Q: The target is Shufflon protein B, from Enterobacteriaceae. What are the two starting sequences?

A: Target sequence: MLTSKEAKNNANNHSLQACQSGTWRKVGSGELQIATAQATGWRFPGATATCPTGKRVTGGGGICTSRTGYIWLTRSFPSANNSWSAACDTTEDQNGSITVYAICQ
Starting binder sequence, a 63-residue minibinder: MKEVEFVYEDGAVNRIIIRLKSKKGNQAEFVENDFPPSATDEEIREALEGLEGLAEIAERIMN

Backbone model:
């Protein structure tokens, strides 16, 4: 009989489910599910991608773009058990865009 | 430019990071965090393949 700690760790490491909010992969042995969020903003675009109910974030990231290429990814982190947040800084008076990805399992 | 980094903790892969920068200067980063010590090489490779797929999308968007 597995201890409750061991059983919990196994369940947390292997669960995957399809997501409707962005790019997906078929649920299966180790298949990943992706949630996305997009924003355009003056100087500091930021967004949060959230996994579906019952899924946990295991990773994520962001894509920062501007017309000039003067833009930096400044934050990228798991902001909750089921979400990934990221932000960019254009460093100049311009708009930038971010697409945030949460990898859900 | 694409960089792939494996972060180790106690001799095992703990995290995978892919960083990208376009010629213009646009940037992307993708991470898989907190692999358990029990993660197999195959699970690590599957995670890397997933990140590589995201990297391909990012390169198209950034260029």
């Amino acid at each position: 009989m597995l201890t409750s700690k061991e059983a919990k760790n196994n369940a947390n490491n292997h669960s995957l489910q399809a997501c409707q909010s962005g790019t997906w992969r078929k649920v299966g042995s180790g298949e990943l599910q992706i949630a996305t969020a997009q924003a355009t903003g003056w100087r500091f675009p930021g967004a949060t991608a959230t996994c579906p109910t019952g899924k946990r974030v295991t990773g994520g990231g962001g894509i920062c773009t501007s017309r000039t290429g003067y833009i930096w990814l400044t934050r990228s982190f798991p902001s909750a058990n089921n979400s990934w947040s990221a932000a960019c800084d254009t460093t100049e008076d311009q708009n930038g865009s971010i697409t945030v990805y949460a990898i859900c399992q | 430019m694409k960089e792939v980094e494996f972060v180790y903790e106690d001799g095992a892969v703990n995290r995978i990071i892919i960083r990208l920068k376009s010629k213009k200067g646009n940037q992307a980063e993708f991470v898989e965090n907190d692999f358990p010590p029990s993660a197999t090489d195959e699970e690590i490779r599957e995670a890397l393949e997933g990140l590589e797929g995201l990297a391909e999308i990012a390169e198209r968007i950034m260029n």
Everything said here about structure or binding is computed; none of it has been measured in an assay.

Q: Take the starting design as the reference. I57 sits on the binder's helix, where its side chain only grazes target Y101. What happens with I57K?

A: This variant is expected to reduce affinity, so I57 stays. K57 finds no steady partner on the target, although K24, elsewhere on the binder, now also packs against target R67. A likely reason is polarity: the replacement puts a charged side chain where a nonpolar one sat beside an aromatic ring.

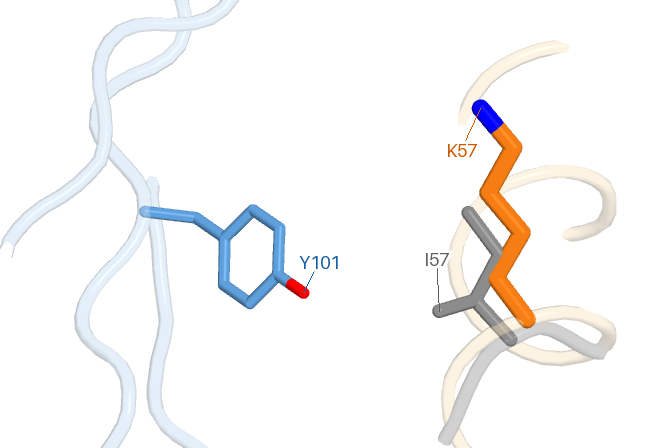
I57K, with the old side chain in gray, the new one in orange and target Y101 in blue. These views use one predicted model apiece and draw its polar contacts as dashes; a bond that most other predictions lack is treated as absent in the text.

Q: Now two replacements together, F30M and A58E. F30 is on the binder's third strand and packs against target I63 and Y101. A58 is on the helix and also rests on I63. How does the pair fare?

A: Affinity is expected to fall by a large margin, and the reference is unchanged. The model offers no placement of this variant that can be trusted, so there are no new contacts to read. Both replacements alter the cover over I63, and E58 would bring a charge to that nonpolar residue, which probably doesn't help. The two changes came together, so the loss can't be assigned to either one.

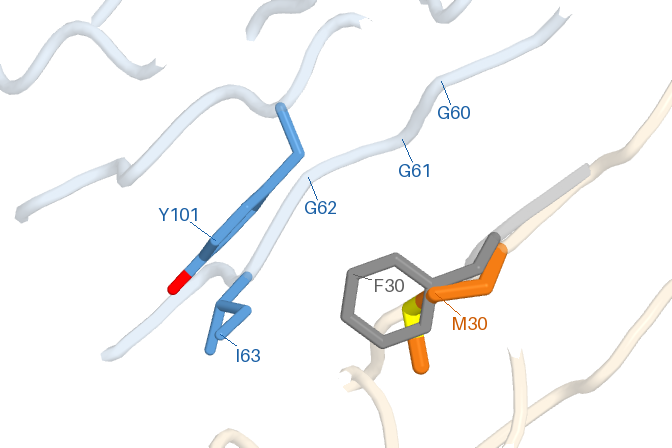
F30M, with the variant laid onto the earlier design's pose, near target I63 and Y101.

Q: What about position 58 alone, with A58G? In the reference, A58 packs on target I63.

A: Even this small cut is expected to reduce affinity greatly, and A58 is kept. G58 hardly reaches I63, and the whole binder shifts on the target. V31 gains packing on target W84, but that doesn't rescue the variant. The plausible reading is that the alanine methyl group matters as nonpolar cover for I63, since glycine has no side chain to supply it.

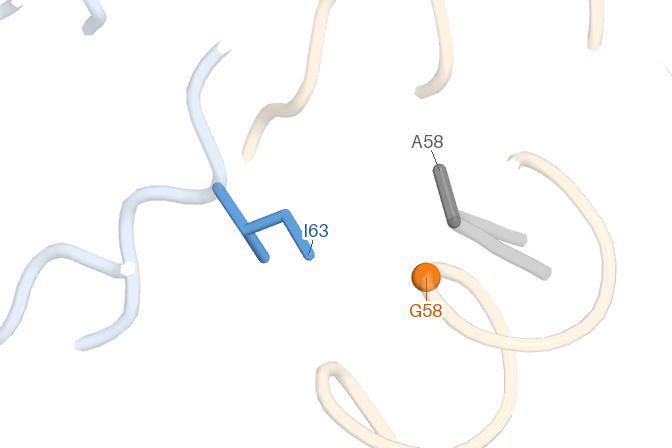
A58G, beside target I63.

Q: On the third strand, E32 makes a hydrogen bond to target T58 and packs on target I103. What does E32T do?

A: Affinity is expected to stay about the same, and the reference keeps E32. T32 touches T58 and G59 only lightly, so the original contacts are mostly gone. Others appear nearby: F30 packs on target G61, V31 packs on W84, and the N33 side chain bonds to the backbone of V57. These gains may offset what is lost at position 32, which suggests that the glutamate is not essential there.

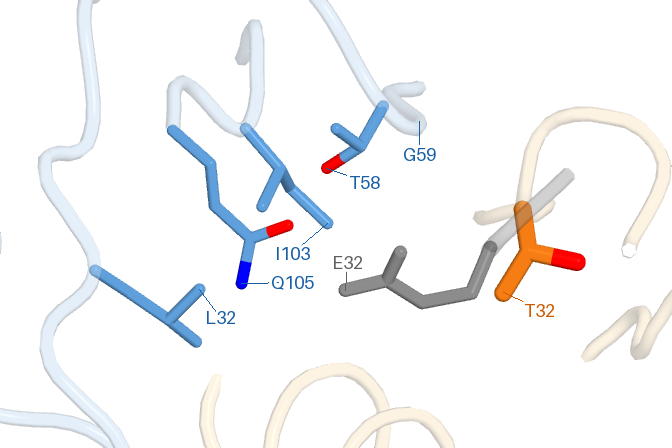
E32T, near target T58, G59 and I103.

Q: Next is a pair, K24G and E43K. K24 lies in the loop just before the third strand. Its side chain bonds to the backbone of target R67 and packs on T68 and G69. E43, on the helix, has no steady contact with the target. What is the result?

A: The pair is expected to reduce affinity, and neither replacement is kept. G24 only skims T68 and G69, K43 is as unattached as E43 was, and the binder's pose shifts. The backbone of E46 picks up a hydrogen bond to target K26. Losing the lysine side chain, and its bond to R67, is a reasonable suspect, but E43K was changed at the same time and may share the blame.

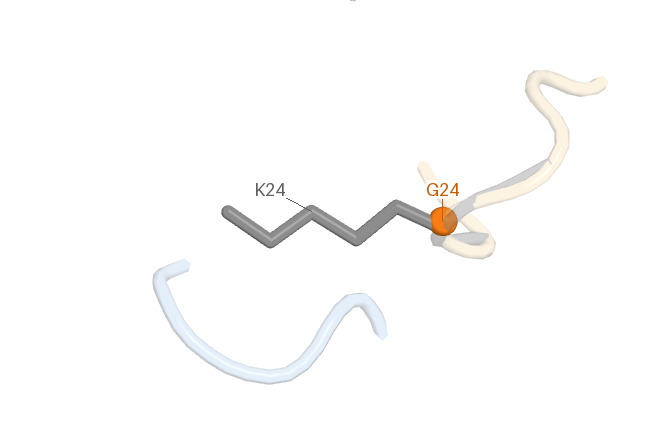
K24G, with the old binder laid onto the new pose; no target residue is close enough to be drawn.

Q: Two strand positions change together in E29A and E32W. E29 pairs through its backbone with the backbone of target G62, and its side chain packs on L73. E32 has the contacts with T58 and I103 already described. Does the variant hold up?

A: It is expected to enhance affinity, and it becomes the new reference, carrying A29 and W32. A29 keeps the backbone pairing with G62 but gives up the packing on L73. W32 packs on target L32 and I103, while F30 now reaches G61 and V31 reaches W84. A large aromatic side chain suits those nonpolar target residues better than a charged one, which may explain much of the gain. Still, E29A was never tried apart from E32W, so its own share is unknown.

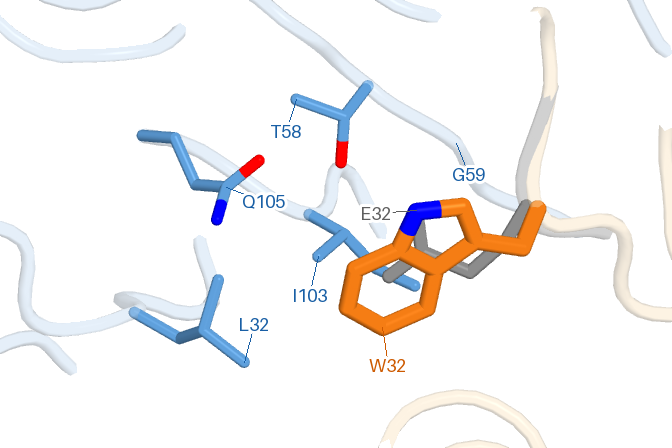
E32W, near target L32, T58 and I103.

Q: A28 is on the same strand, and its small side chain packs on target I63. What does A28V do to this reference?

A: A large drop in affinity is expected, and A28 stays. The model finds no reliable pose, so there are no contacts for V28 to discuss. Valine is as nonpolar as alanine but bulkier, so the likeliest problem is a lack of room at this spot.

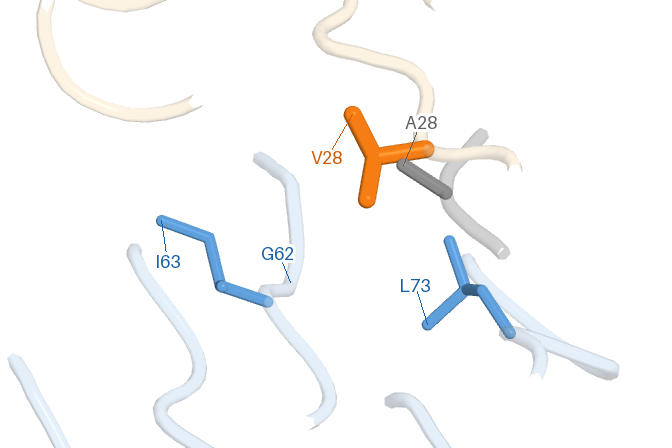
A28V, near target G62, I63 and L73.

Q: And A28L, a longer nonpolar side chain at the same position, where A28 rests on I63?

A: Again the variant is expected to reduce affinity greatly, and the reference is unchanged. No dependable pose emerges for L28 either. The result fits the same inference: extra bulk is poorly tolerated here, even when it is nonpolar.

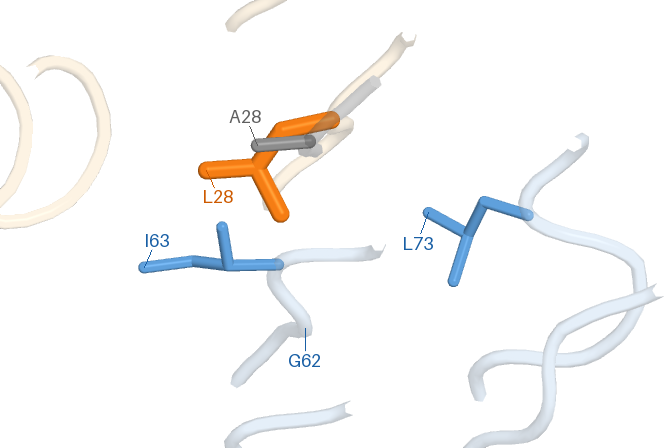
A28L, with the variant laid onto the earlier design's pose, near target G62, I63 and L73.

Q: Consider K24R with G25Y. K24 bonds through its side chain to the backbone of target R67 and packs on T68 and G69. G25, which begins the third strand, only brushes G69 and I71. Does the pair help?

A: No, it is expected to reduce affinity, and both original residues remain. Y25 does gain real packing, on target Y70, I71 and W72. However, R24 has no steady contact, and the neighbors rearrange: N26 loses its packing on T65 and its side-chain bond to the backbone of S66, taking up a backbone pairing with L73 instead, while Q27 trades W72 for I71. The new tyrosine contacts seem not to repay what K24 and N26 give up, though the pair doesn't show which replacement causes the trouble.

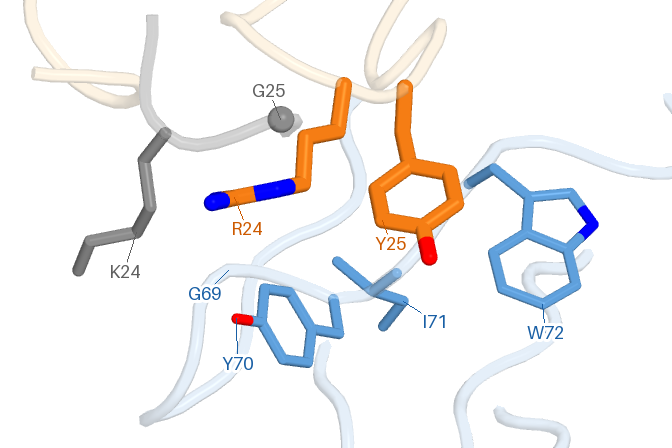
G25Y and K24R, with the old binder laid onto the new pose, near target G69, Y70, I71 and W72.

Q: V31 pairs through its backbone with the backbone of target G60, and its side chain packs on W84. What does V31Q change?

A: It is expected to enhance affinity, and Q31 joins A29 and W32 in the new reference. Q31 has the same listed contacts as V31: the backbone pairing with G60 and the packing on W84. The one recorded gain is next door, where W32 forms a hydrogen bond to target T58. That bond may contribute, but the contacts at position 31 themselves don't explain the improvement.

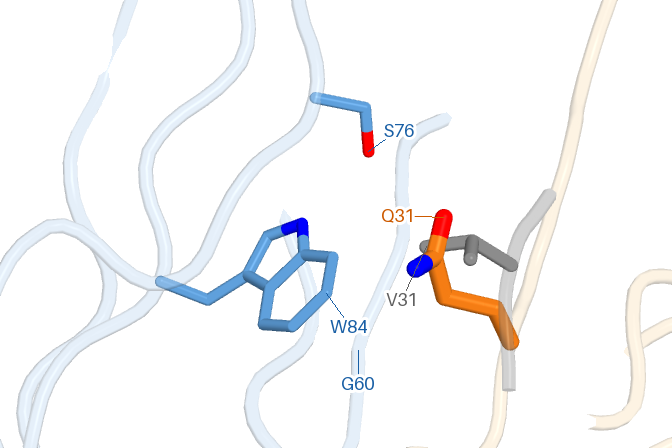
V31Q, near target G60, S76 and W84.

Q: F30 now packs on target G61, I63 and Y101. R60, on the helix, has no steady target contact. What comes of F30I and R60Q together?

A: This variant is expected to reduce affinity, so F30 and R60 stay. I30 still packs on G61 but no longer covers I63 or Y101, and Q60 is as free of the target as R60 was. N33 gains packing on W84. The smaller, non-aromatic side chain probably covers too little of the target, although R60Q can't be fully cleared, because it was changed at the same time.

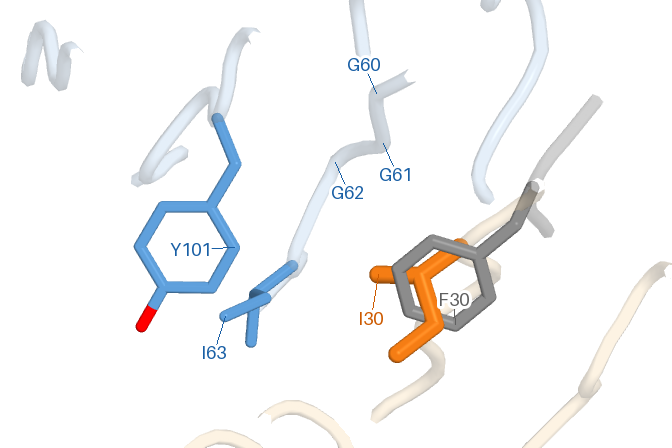
F30I, near target G61, I63 and Y101.

Q: G53 is on the helix and has only a light touch on target W24. How does G53E compare with the reference?

A: It is expected to enhance affinity, and E53 is carried forward with A29, Q31 and W32. E53 forms a salt bridge with target R25, a natural match of negative with positive charge and the likeliest source of the gain. The surroundings improve too: W32 now packs on W24 and V27, and E43 packs on V27. W32 loses its hydrogen bond to T58, so that bond is evidently not required for a better prediction.

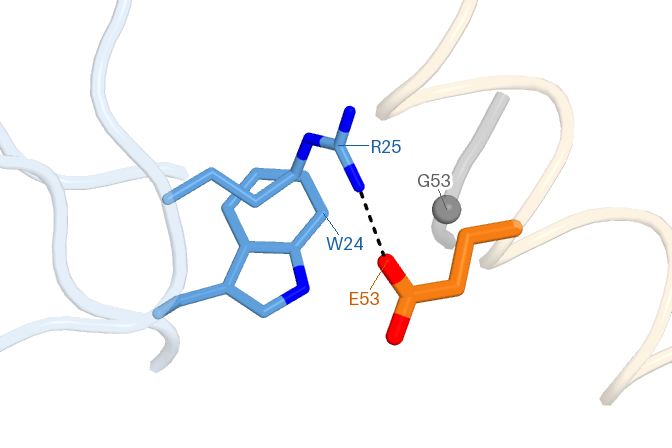
G53E, near target W24 and R25.

Q: Return to I57, which still just grazes target Y101. What does I57L do?

A: Affinity is expected to hold roughly steady, and I57 remains in the reference. L57 packs properly on Y101, yet the added contact brings no clear benefit. Set beside I57K, this suggests that the position accepts a nonpolar side chain of either shape but not a charged one.

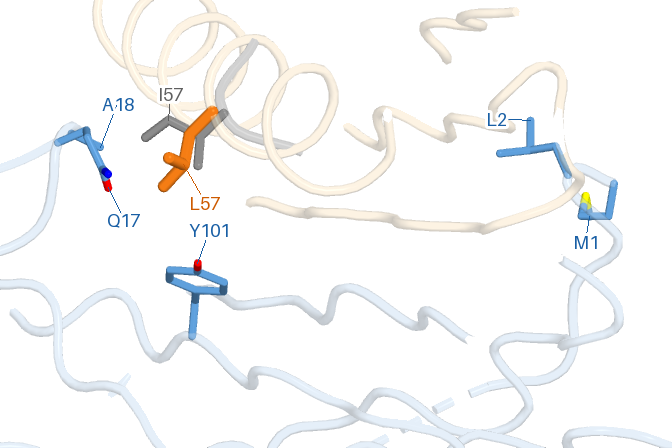
I57L, near target Y101, L2 and A18.

Q: What if F30, packed on target G61, I63 and Y101, is replaced alone, by F30Q?

A: Affinity is expected to drop by a large margin, and F30 is retained. The model gives no pose worth reading in detail. Glutamine is polar and lacks the aromatic ring, so it is probably a poor substitute against I63 and Y101. This variant changes nothing else, which makes it the clearest evidence that position 30 matters.

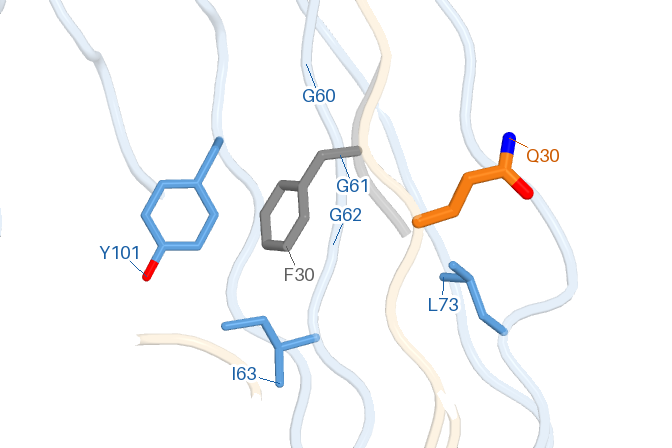
F30Q, with the variant laid onto the earlier design's pose, near target I63, L73 and Y101.

Q: Two helix residues change in A47F and M62N. A47 makes slight contact with target V27, and M62 packs on I63. What is the outcome?

A: The pair is expected to reduce affinity greatly, and the reference keeps A47 and M62. Again there is no trustworthy pose. N62 would put a polar group where a nonpolar one covered I63, and that may be part of the problem. F47, much larger than alanine, could equally be at fault, and nothing here separates the two.

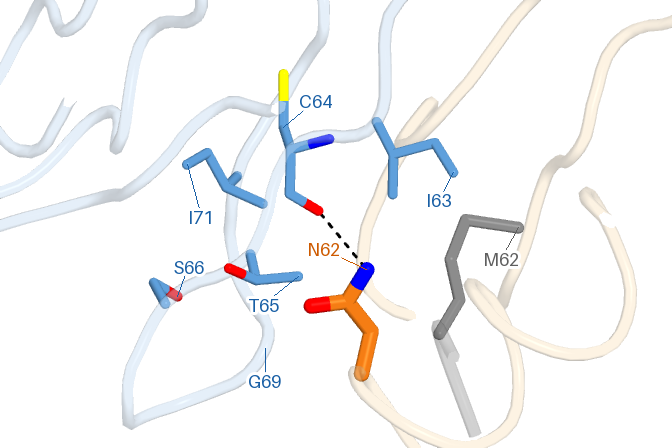
M62N, near target I63, T65 and I71.

Q: E49, also on the helix, forms a salt bridge with target R25. What does E49Q do?

A: Affinity is expected to be nearly unchanged, and E49 stays. Q49 is neutral, so the salt bridge disappears and only a faint touch on R25 is left. The reference also has E53 paired with R25, and that second negative charge may make the one at position 49 dispensable.

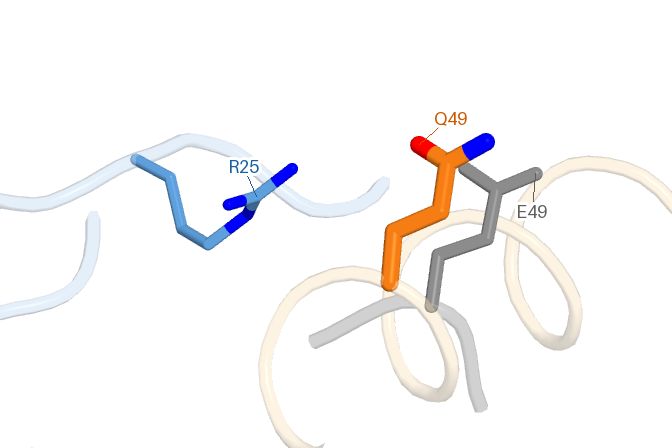
E49Q, beside target R25.

Q: Now Q31V with E53S. Q31 pairs through its backbone with target G60 and packs on W84, while E53 holds its salt bridge with R25. How does this variant compare?

A: It is expected to reduce affinity, and Q31 and E53 both stay. V31 keeps the contacts that Q31 had, but S53 has no steady partner. W32 also loses its packing on W24 and V27, and E43 loses G28. Losing the negative charge opposite R25 is a likely factor. The result agrees with the earlier gains from V31Q and G53E, but doesn't say how much each position contributes here.

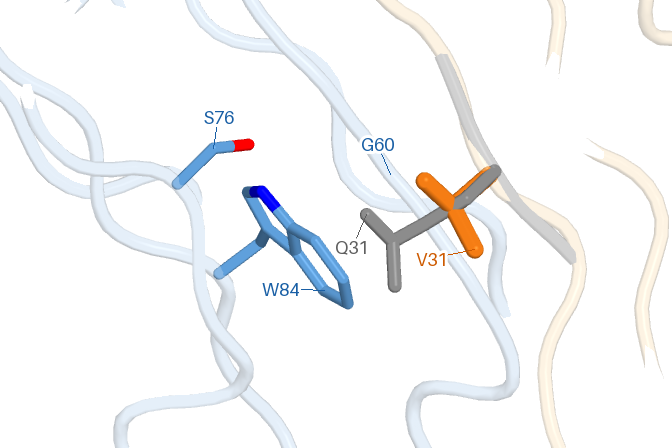
Q31V, near target G60, S76 and W84.

Q: A28S and L54M come as a pair. A28 packs on target I63, and L54, on the helix, packs on W24, Y101 and I103. Does the reference change?

A: It doesn't: the pair is expected to reduce affinity greatly. Oddly, S28 still packs on I63, and M54 still packs on the same three residues as L54. The visible losses are elsewhere, with F30 leaving G61 and both E43 and E46 leaving V27, while E46 gains packing on R25. Serine is close to alanine in size, so bulk is not an obvious culprit. The contacts don't account for so large a drop, and the two replacements can't be told apart.

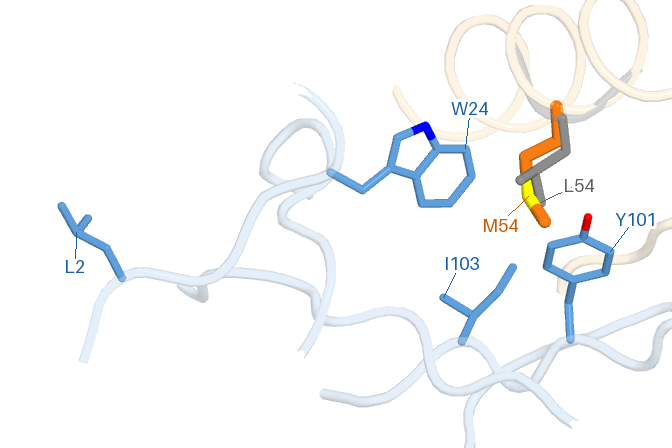
L54M, near target W24, Y101 and I103.

Q: What of N26G with A47M? N26 is on the third strand, where it packs on target T65 and its side chain bonds to the backbone of S66. A47 has its slight contact with V27.

A: A large loss of affinity is expected, and the reference stands. M47 does gain packing on V27 and target L32. G26, however, only skims C64, G69 and I71, K24 loses its bond to R67 and its packing on T68, and Q27 loses its side-chain bond to the backbone of L73. Removing the polar side chain of N26 probably does much of the harm, since glycine can't replace its bond to S66, but A47M may also play a part.

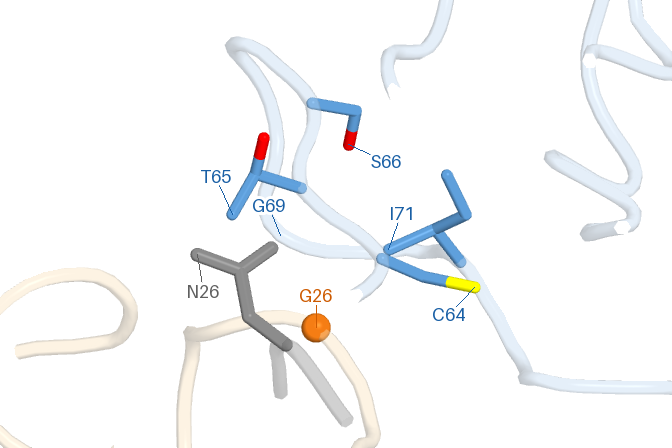
N26G, near target T65, S66 and I71.

Q: Which design is the best overall, and how does it compare with the start?

A: The best is the reference as it stands, with E29A, V31Q, E32W and G53E. It is predicted to bind far better than the starting design, and its modelled interface is a confident one.
Final binder sequence: MKEVEFVYEDGAVNRIIIRLKSKKGNQAAFQWNDFPPSATDEEIREALEGLEELAEIAERIMN

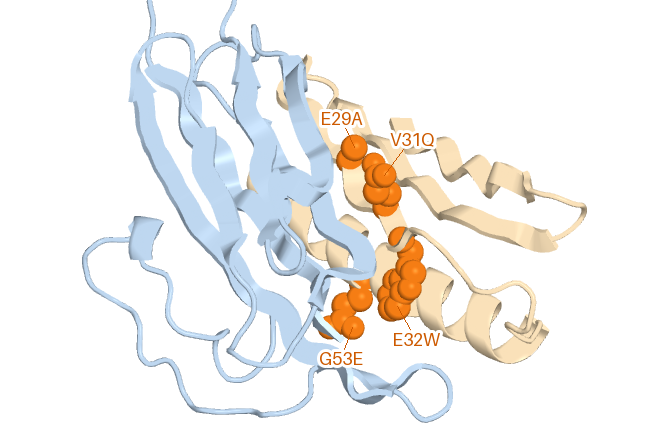
The whole final complex, with the target in pale blue, the binder in pale orange and the side chains that differ from the start as orange spheres.

Q: What, then, does this target want from a binder?

A: The predictions favor a strand that pairs along the target's edge from T58 to C64, backed by a helix that covers nonpolar residues and reaches R25.

On the strand, position 30 calls for phenylalanine over target I63 and Y101. Glutamine alone is predicted to be far worse, and isoleucine and methionine also lose, though each in a pair. Position 28 favors alanine: valine and leucine both fail badly, and serine fails alongside L54M, for reasons the contacts don't show. Position 32 favors a large aromatic such as tryptophan, against W24, V27, L32 and I103, with the caveat that it arrived with E29A. Position 31 favors glutamine over valine, for reasons that remain unclear. N26 and K24 look worth keeping for their side-chain bonds to the target's backbone, but every test of them included a second replacement.

On the helix, position 58 needs at least the methyl group of alanine against I63, and glycine is clearly too little. Position 57 takes isoleucine or leucine but not lysine. Position 53 favors glutamate facing R25, while position 49 can be charged or neutral as long as E53 is present. L54, M62 and A47 are best left alone, with less certainty, since they were only changed in pairs.

What to avoid, then, is polar or charged side chains over I63 and Y101, added bulk at position 28, and trading away the polar anchors at 24 and 26 for new contacts nearby. More contact is not a reliable guide by itself: Y25 and M47 both gain packing in variants that are predicted to bind worse.